User: What surface does this 65-residue minibinder cover on the tetracyclin repressor-like C-terminal domain-containing protein from Actinophytocola oryzae?

Target: MPWPPAGECTWAASPDLRLPDLSATPREEVGRRIARHVLDRCDGDETLMALLRASVTNPAAAQRTREIFATQLGPAVVAIAPDDAAARAGLVAAQVLGLGLALTRYVLRLPPIVAMDRDTVVDWLAPTLQHYLTGTRRRTG

Starting binder: NDSDEEQDALLDLLIPQAKVQIENKKDMRDDMKRDGSGSAADIEAVESHIAFLEAVLKFLKEERA

Predicted structure:
Amino acid sequence: MPWPPAGECTWAASPDLRLPDLSATPREEVGRRIARHVLDRCDGDETLMALLRASVTNPAAAQRTREIFATQLGPAVVAIAPDDAAARAGLVAAQVLGLGLALTRYVLRLPPIVAMDRDTVVDWLAPTLQHYLTGTRRRTG
Amino acid sequence: NDSDEEQDALLDLLIPQAKVQIENKKDMRDDMKRDGSGSAADIEAVESHIAFLEAVLKFLKEERA
């Protein structure tokens, strides 16, 4: 499929994740807050979902998705863990853009996770995101 | 046909990602158990999510075969 005109990309396809200010969130709650926020964005934003679906097989869409997350998630993570912000943001992004949420629930639409209520989805994601954001990840072994 | 080739290309992208995601979550779970940083409920949620992802990986492999 041919690419949309540049004008459409400029103002119709520029999703804003609207990430909360994590510096004001209690440290032990940041994983749950991010999990709930991403789920709400995926459920409520068809432009974002179209980009995520295209990202699976379209390299330009995948690059734009990574740029959106890096530009918006990275600074939020710096407020929590400045020394490792990029690595932690990458782990969070891989979890929520990949099979941990977006691919299974919104792209593949696998019945168990689609049928799951939103609070249970948050319960599944929150401990992993919390660990990636605030946990100790310096040991290799 | 075109849909079969697109499906195979998608499966070839997703299967390695599933393996990496599962490995990373298992490592994180083991860290939580080792340093006591996760509650029993947190560990149960992570293990339930791992089990789901392992079922997804099995499904993707069966579709590829």

Advisor: It covers a largely hydrophobic stretch of helices and loops. The binder's first helix reaches target residues including Val56, Leu108, Thr128 and His131, while its second lies across the target's Leu99, Leu110, Pro112, Ile113, Trp124 and Pro127. All structures and binding outcomes here are computed, not measured. Each mutant is compared with the baseline, the best design up to that point.

User: What does L60F do?

Advisor: Leu60, in the second helix, has no lasting contact with the target. The change is expected to enhance affinity, and this mutant becomes the baseline. Phe60 rests against the target's Leu99 and Leu108, probably because the larger ring reaches a hydrophobic patch that leucine cannot.

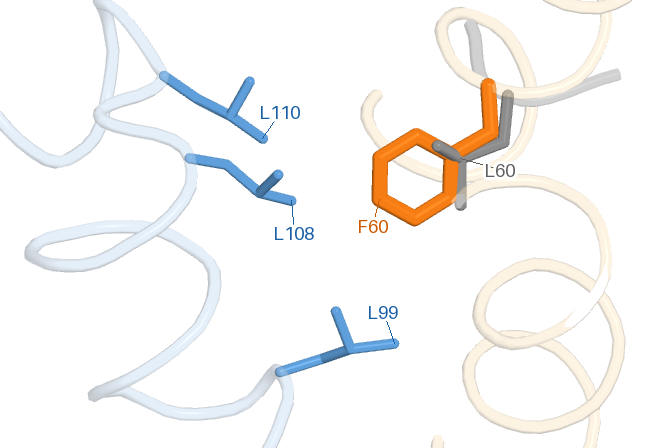
L60F near the target's Leu99, Leu108 and Leu110, with the old side chain gray, the new one orange and target residues blue. Each close-up shows one of several predicted models, with close polar atoms joined by dashes; the discussion ignores those that don't recur across predictions.

User: What about S48A/F59Y?

Advisor: In the second helix, Ser48 touches and hydrogen-bonds to the target's Trp124, while Phe59 makes no regular contact. The modelled interaction gets stronger, so both changes are kept. Ala48 still meets Trp124, without the hydrogen bond, and Tyr59 stays off the target. Alanine may suit both the helix and the aromatic neighbor, but neither change can be credited separately.

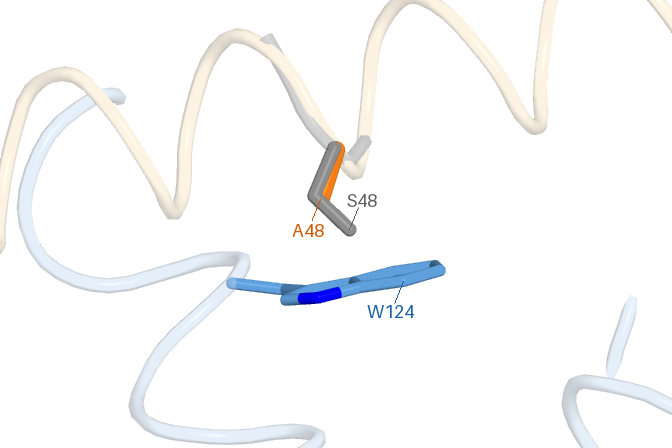
S48A beside the target's Trp124.

User: How does D42I/V56L fare?

Advisor: The binder's Asp42 lies against the target's Pro127, and its Val56 against the target's Leu110. Affinity is expected to fall sharply, and the pair is dropped. The binder can no longer be placed reliably. Leucine might crowd the interface, or losing the aspartate might unsettle the second helix.

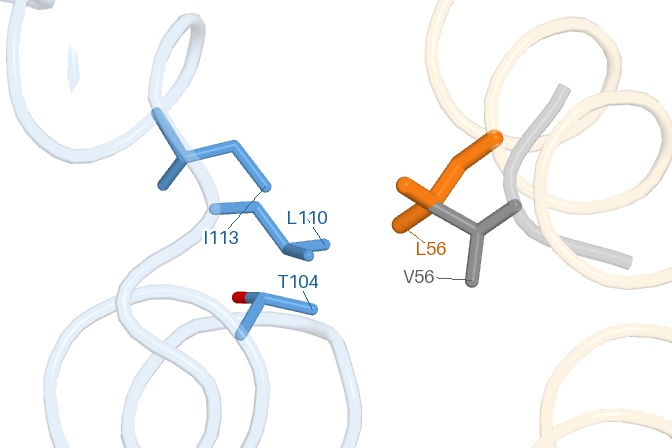
V56L with the target's Thr104, Leu110 and Ile113.

User: And F52L?

Advisor: Phe52, midway along the second helix, nestles among the target's Thr104, Pro112, Ile113 and Trp124. With leucine, the modelled interaction gets much weaker, so phenylalanine stays. Leu52 retains Ile113 and Trp124 but loses Thr104 and Pro112. Hydrophobicity alone seems insufficient where a broad ring spans the site.

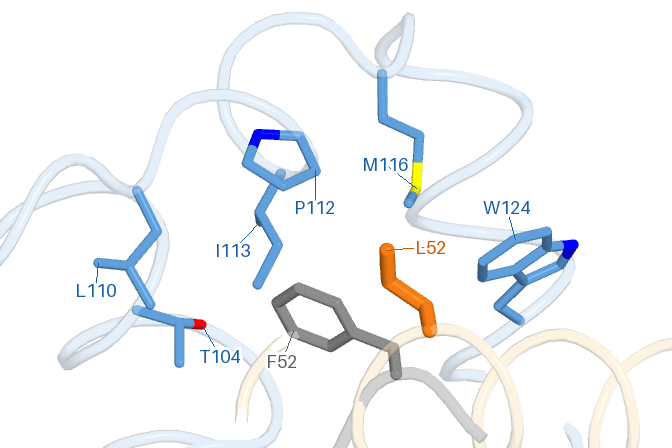
F52L amid the target's Thr104, Leu110, Pro112, Ile113, Met116 and Trp124.

User: What happens with A18S?

Advisor: Ala18, in the first helix, only grazes the target's Leu99. Serine is expected to reduce affinity greatly and is not adopted. No dependable binding arrangement emerges. A hydroxyl may be awkward in nonpolar surroundings, though so light a contact hardly explains the size of the effect.

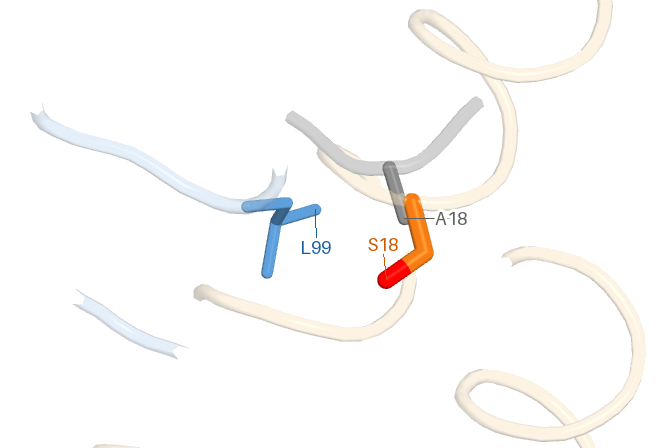
A18S next to the target's Leu99.

User: What about Q17N/K25R/L53F?

Advisor: Gln17 brushes the target's Leu99 and Leu103, Lys25 hydrogen-bonds to its Thr128, and Leu53 leans on its Leu99. The modelled interaction becomes far weaker, and the baseline stands. The binder's position is now uncertain. A shorter amide, a broader charged group or a bulkier ring could each disturb the fit.

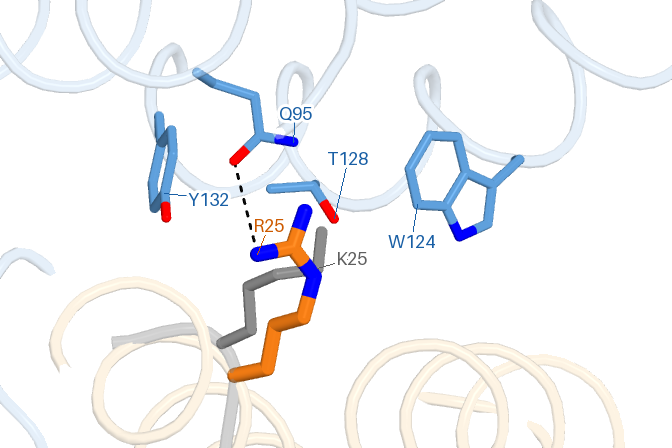
K25R with the target's Gln95, Trp124, Thr128 and Tyr132.

User: And L13F/L14M/K25R?

Advisor: In the first helix, Leu13 contacts the target's Pro59, Leu14 skims its Leu99, Leu103 and Leu108, and Lys25 bonds to its Thr128. A large reduction in affinity is expected, so none is kept. Again there is no trustworthy placement. Sharing K25R with the previous mutant casts suspicion on arginine, without isolating it.

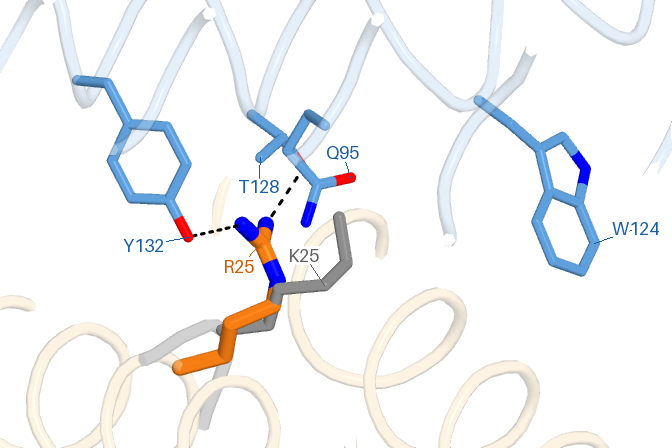
K25R and the surrounding target residues Gln95, Trp124, Thr128 and Tyr132.

User: What does D27N do?

Advisor: Asp27, in the first helix, has no consistent partner on the target. Expected affinity is essentially unchanged, and the baseline keeps aspartate. Asn27 finds no partner either, suggesting that this charge matters little to the interface.

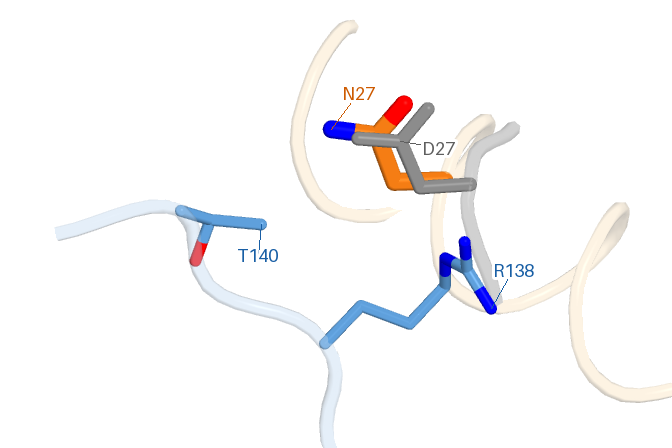
D27N near the target's Arg138 and Thr140.

User: How about A48F?

Advisor: Ala48 sits against the target's Trp124. The modelled interaction weakens greatly, so alanine remains. The mutant has no convincing position on the target. A spot that accommodates serine or alanine probably lacks room for a ring.

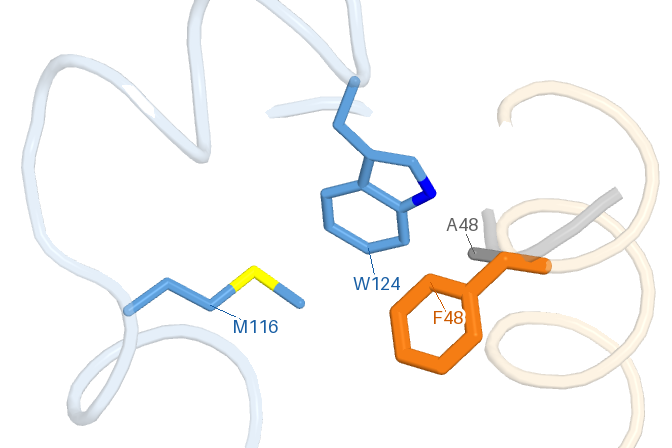
A48F beside the target's Met116 and Trp124.

User: What comes of L13K/L14F/M28V?

Advisor: Leu13 touches the target's Pro59, Leu14 lightly brushes its Leu99, Leu103 and Leu108, and Met28 now lies on its Thr128 and His131. Together the changes are expected to enhance affinity, giving a new baseline. Lys13 leaves the target, Phe14 settles against Leu103 and Leu108, and Val28 meets Thr128, His131 and Tyr132. The binder's Gln17 also gains contact with the target's Leu99, and its Asp31 touches and hydrogen-bonds to the target's His131. The first helix may seat better overall, though no single change can claim the gain.

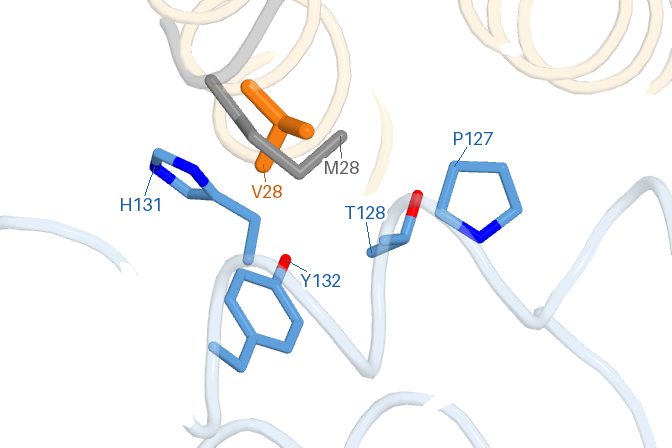
M28V with the target's Pro127, Thr128, His131 and Tyr132.

User: What about A18S/H49N?

Advisor: Ala18 grazes the target's Leu99, while His49, in the second helix, rests on its Gly100 and Trp124. The modelled interaction gets weaker, and the pair is set aside. Ser18 still grazes Leu99, but Asn49 keeps only Trp124. The binder's Leu10 and Gln17 also lose the target's Val56 and Leu99, respectively, hinting at a shifted first helix.

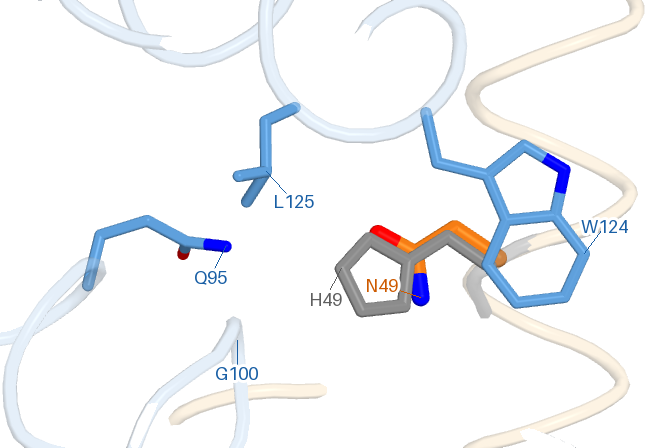
H49N among the target's Gln95, Gly100, Trp124 and Leu125.

User: And H49N alone?

Advisor: This again replaces the histidine touching the target's Gly100 and Trp124. It is expected to reduce affinity, so His49 stays. Asparagine reaches Trp124 but not Gly100, probably because it is smaller than the ring. This could account for much of the previous result, so the cost of A18S may depend on the baseline.

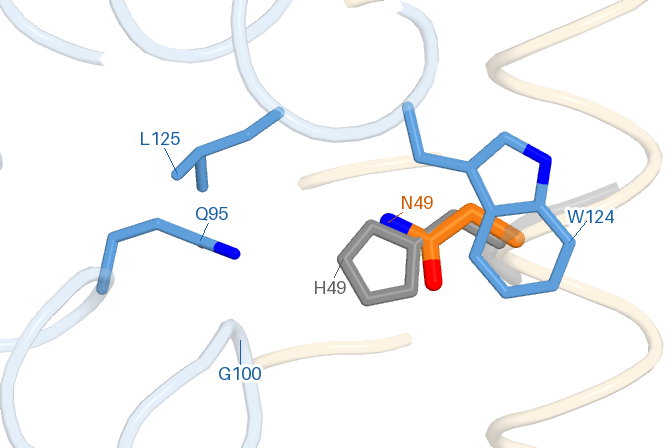
H49N as a single change, with the target's Gln95, Gly100, Trp124 and Leu125.

User: What does A45G do?

Advisor: Ala45, in the second helix, contacts the target's Trp124. The modelled interaction holds about level, and the change is not carried forward. Gly45 only skims the target's Asp123 and Trp124. The binder's Met32 loses the target's Pro127, while its Lys13 gains a hydrogen bond to the backbone of the target's Val56. These shifts may offset each other.

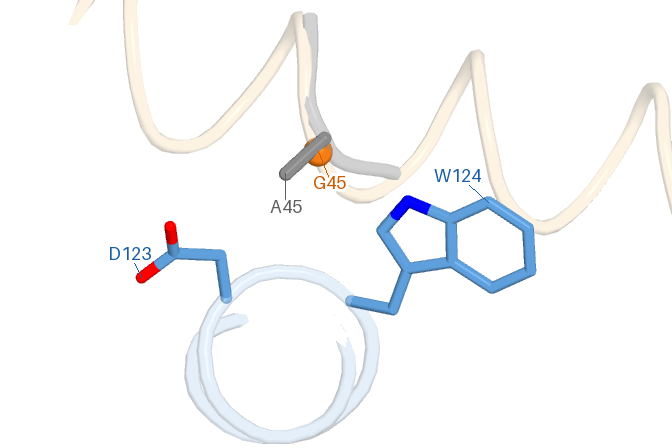
A45G near the target's Asp123 and Trp124.

User: How does A55M fare?

Advisor: Ala55, also in the second helix, has no persistent target contact. Affinity is expected to stay about the same, and alanine is retained. Met55 does not engage the target either, so its bulk probably goes unused. The binder's Gln17 and Met32 lose the target's Leu99 and Pro127, respectively, at no evident cost.

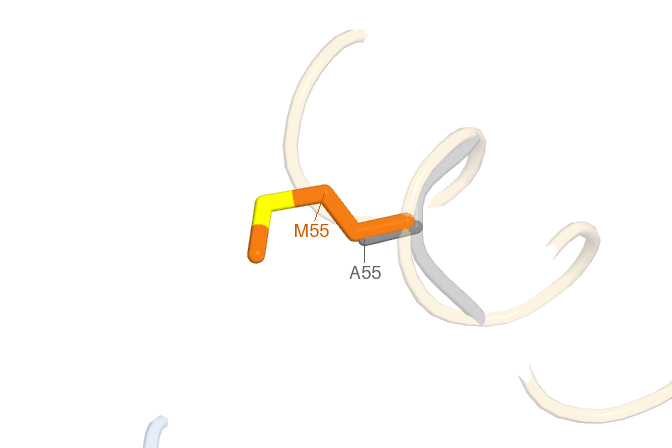
A55M, with no target residue close enough to be drawn.

User: What about A48G/H49N?

Advisor: Both Ala48 and His49 lie against the target's Trp124, and His49 also meets its Gly100. The modelled interaction gets much weaker, leaving the baseline in place. Gly48 scarcely reaches Trp124, and Asn49 again loses Gly100. The drop exceeds that of H49N alone, suggesting that glycine adds a cost by removing a useful methyl group or loosening the helix.

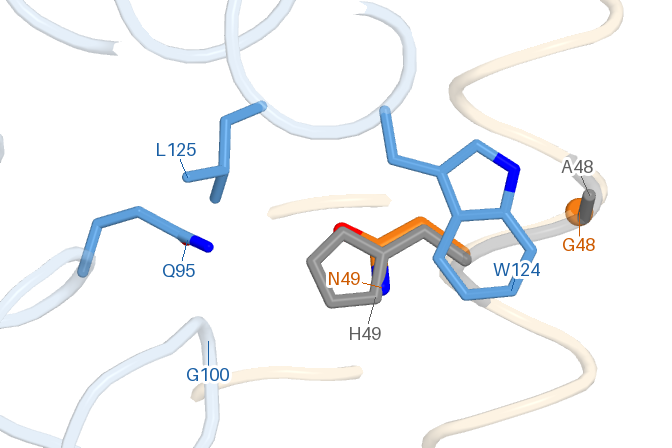
H49N and A48G with the target's Gln95, Gly100, Trp124 and Leu125.

User: And F14Y/V28I/F52E?

Advisor: Phe14 contacts the target's Leu103 and Leu108, Val28 its Thr128, His131 and Tyr132, and Phe52 its Thr104, Pro112, Ile113 and Trp124. This combination is expected to reduce affinity markedly and is discarded. Tyr14 and Ile28 keep those partners, but Glu52 loses Thr104 and Pro112, as leucine does. Elsewhere, the binder's Gln21 replaces Gln17 against the target's Leu99, and Lys13 bonds to the backbone of the target's Val56. Swapping a ring for a charge in a hydrophobic site is the likeliest cause, though it is not isolated.

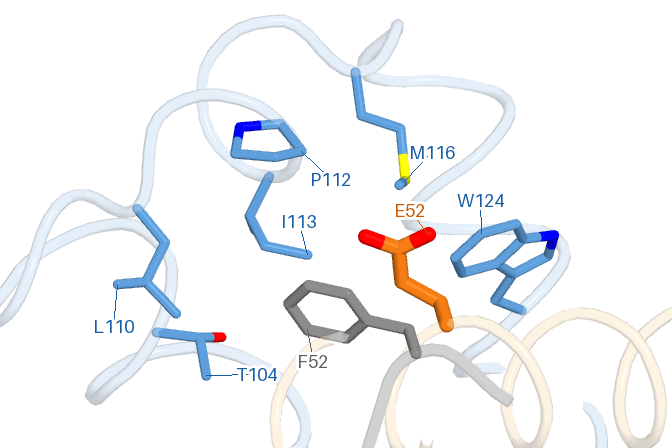
F52E amid the target's Thr104, Leu110, Pro112, Ile113, Met116 and Trp124.

User: What happens with V28Y/D31E/H49F?

Advisor: Val28 lies on the target's Thr128, His131 and Tyr132, and His49 on its Gly100 and Trp124. Asp31 touches and hydrogen-bonds to the target's His131 and forms a salt bridge with its Arg138. The modelled interaction is far weaker, so the baseline holds. No reliable complex emerges. All the replacements are larger, making crowding plausible, but the cause remains unresolved.

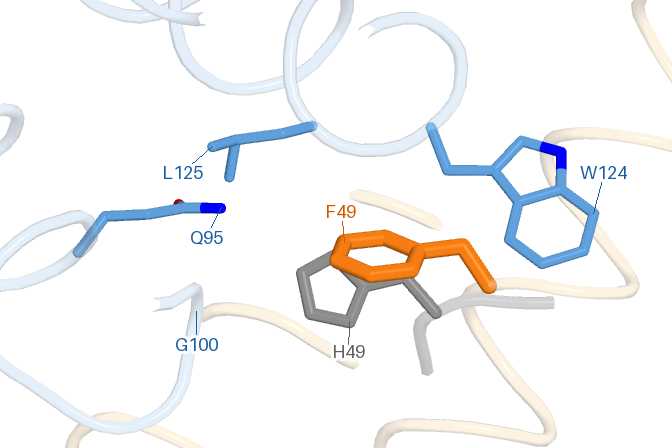
H49F with the target's Gln95, Gly100, Trp124 and Leu125.

User: Which design is best overall?

Advisor: It is the one carrying L13K/L14F/M28V/S48A/F59Y/L60F. Its interface is confidently modelled, and it is expected to bind much more strongly than the start.

Final binder: NDSDEEQDALLDKFIPQAKVQIENKKDVRDDMKRDGSGSAADIEAVEAHIAFLEAVLKYFKEERA

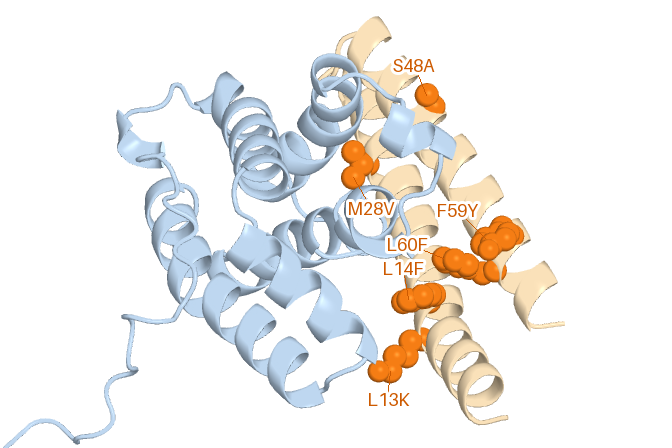
The whole final complex, with the target pale blue, the binder pale orange and side chains that differ from the start as orange spheres.

User: What does this target want from a binder?

Advisor: The predictions favor aromatic rings on its hydrophobic patches. The binder's Phe52 spans the target's Thr104, Pro112, Ile113 and Trp124, and Phe60 covers its Leu99 and Leu108. Single changes support both. Phe14, against the target's Leu103 and Leu108, fits the pattern but is supported only in combination. The binder's Leu53 and Val56 extend this nonpolar face.

Around the target's Trp124, the predictions favor a small side chain at binder position 48, with alanine preferred, and histidine at 49. Toward the target's Thr128, His131 and Arg138, the best design uses compact Val28 between polar Lys25 and Asp31, although none is varied alone.

They argue against leucine at 52, phenylalanine at 48 and asparagine at 49. They also suggest caution with serine at 18 and, from combined changes only, glycine at 48, a charge at 52 and arginine at 25. The changes at 27, 45 and 55 make little predicted difference.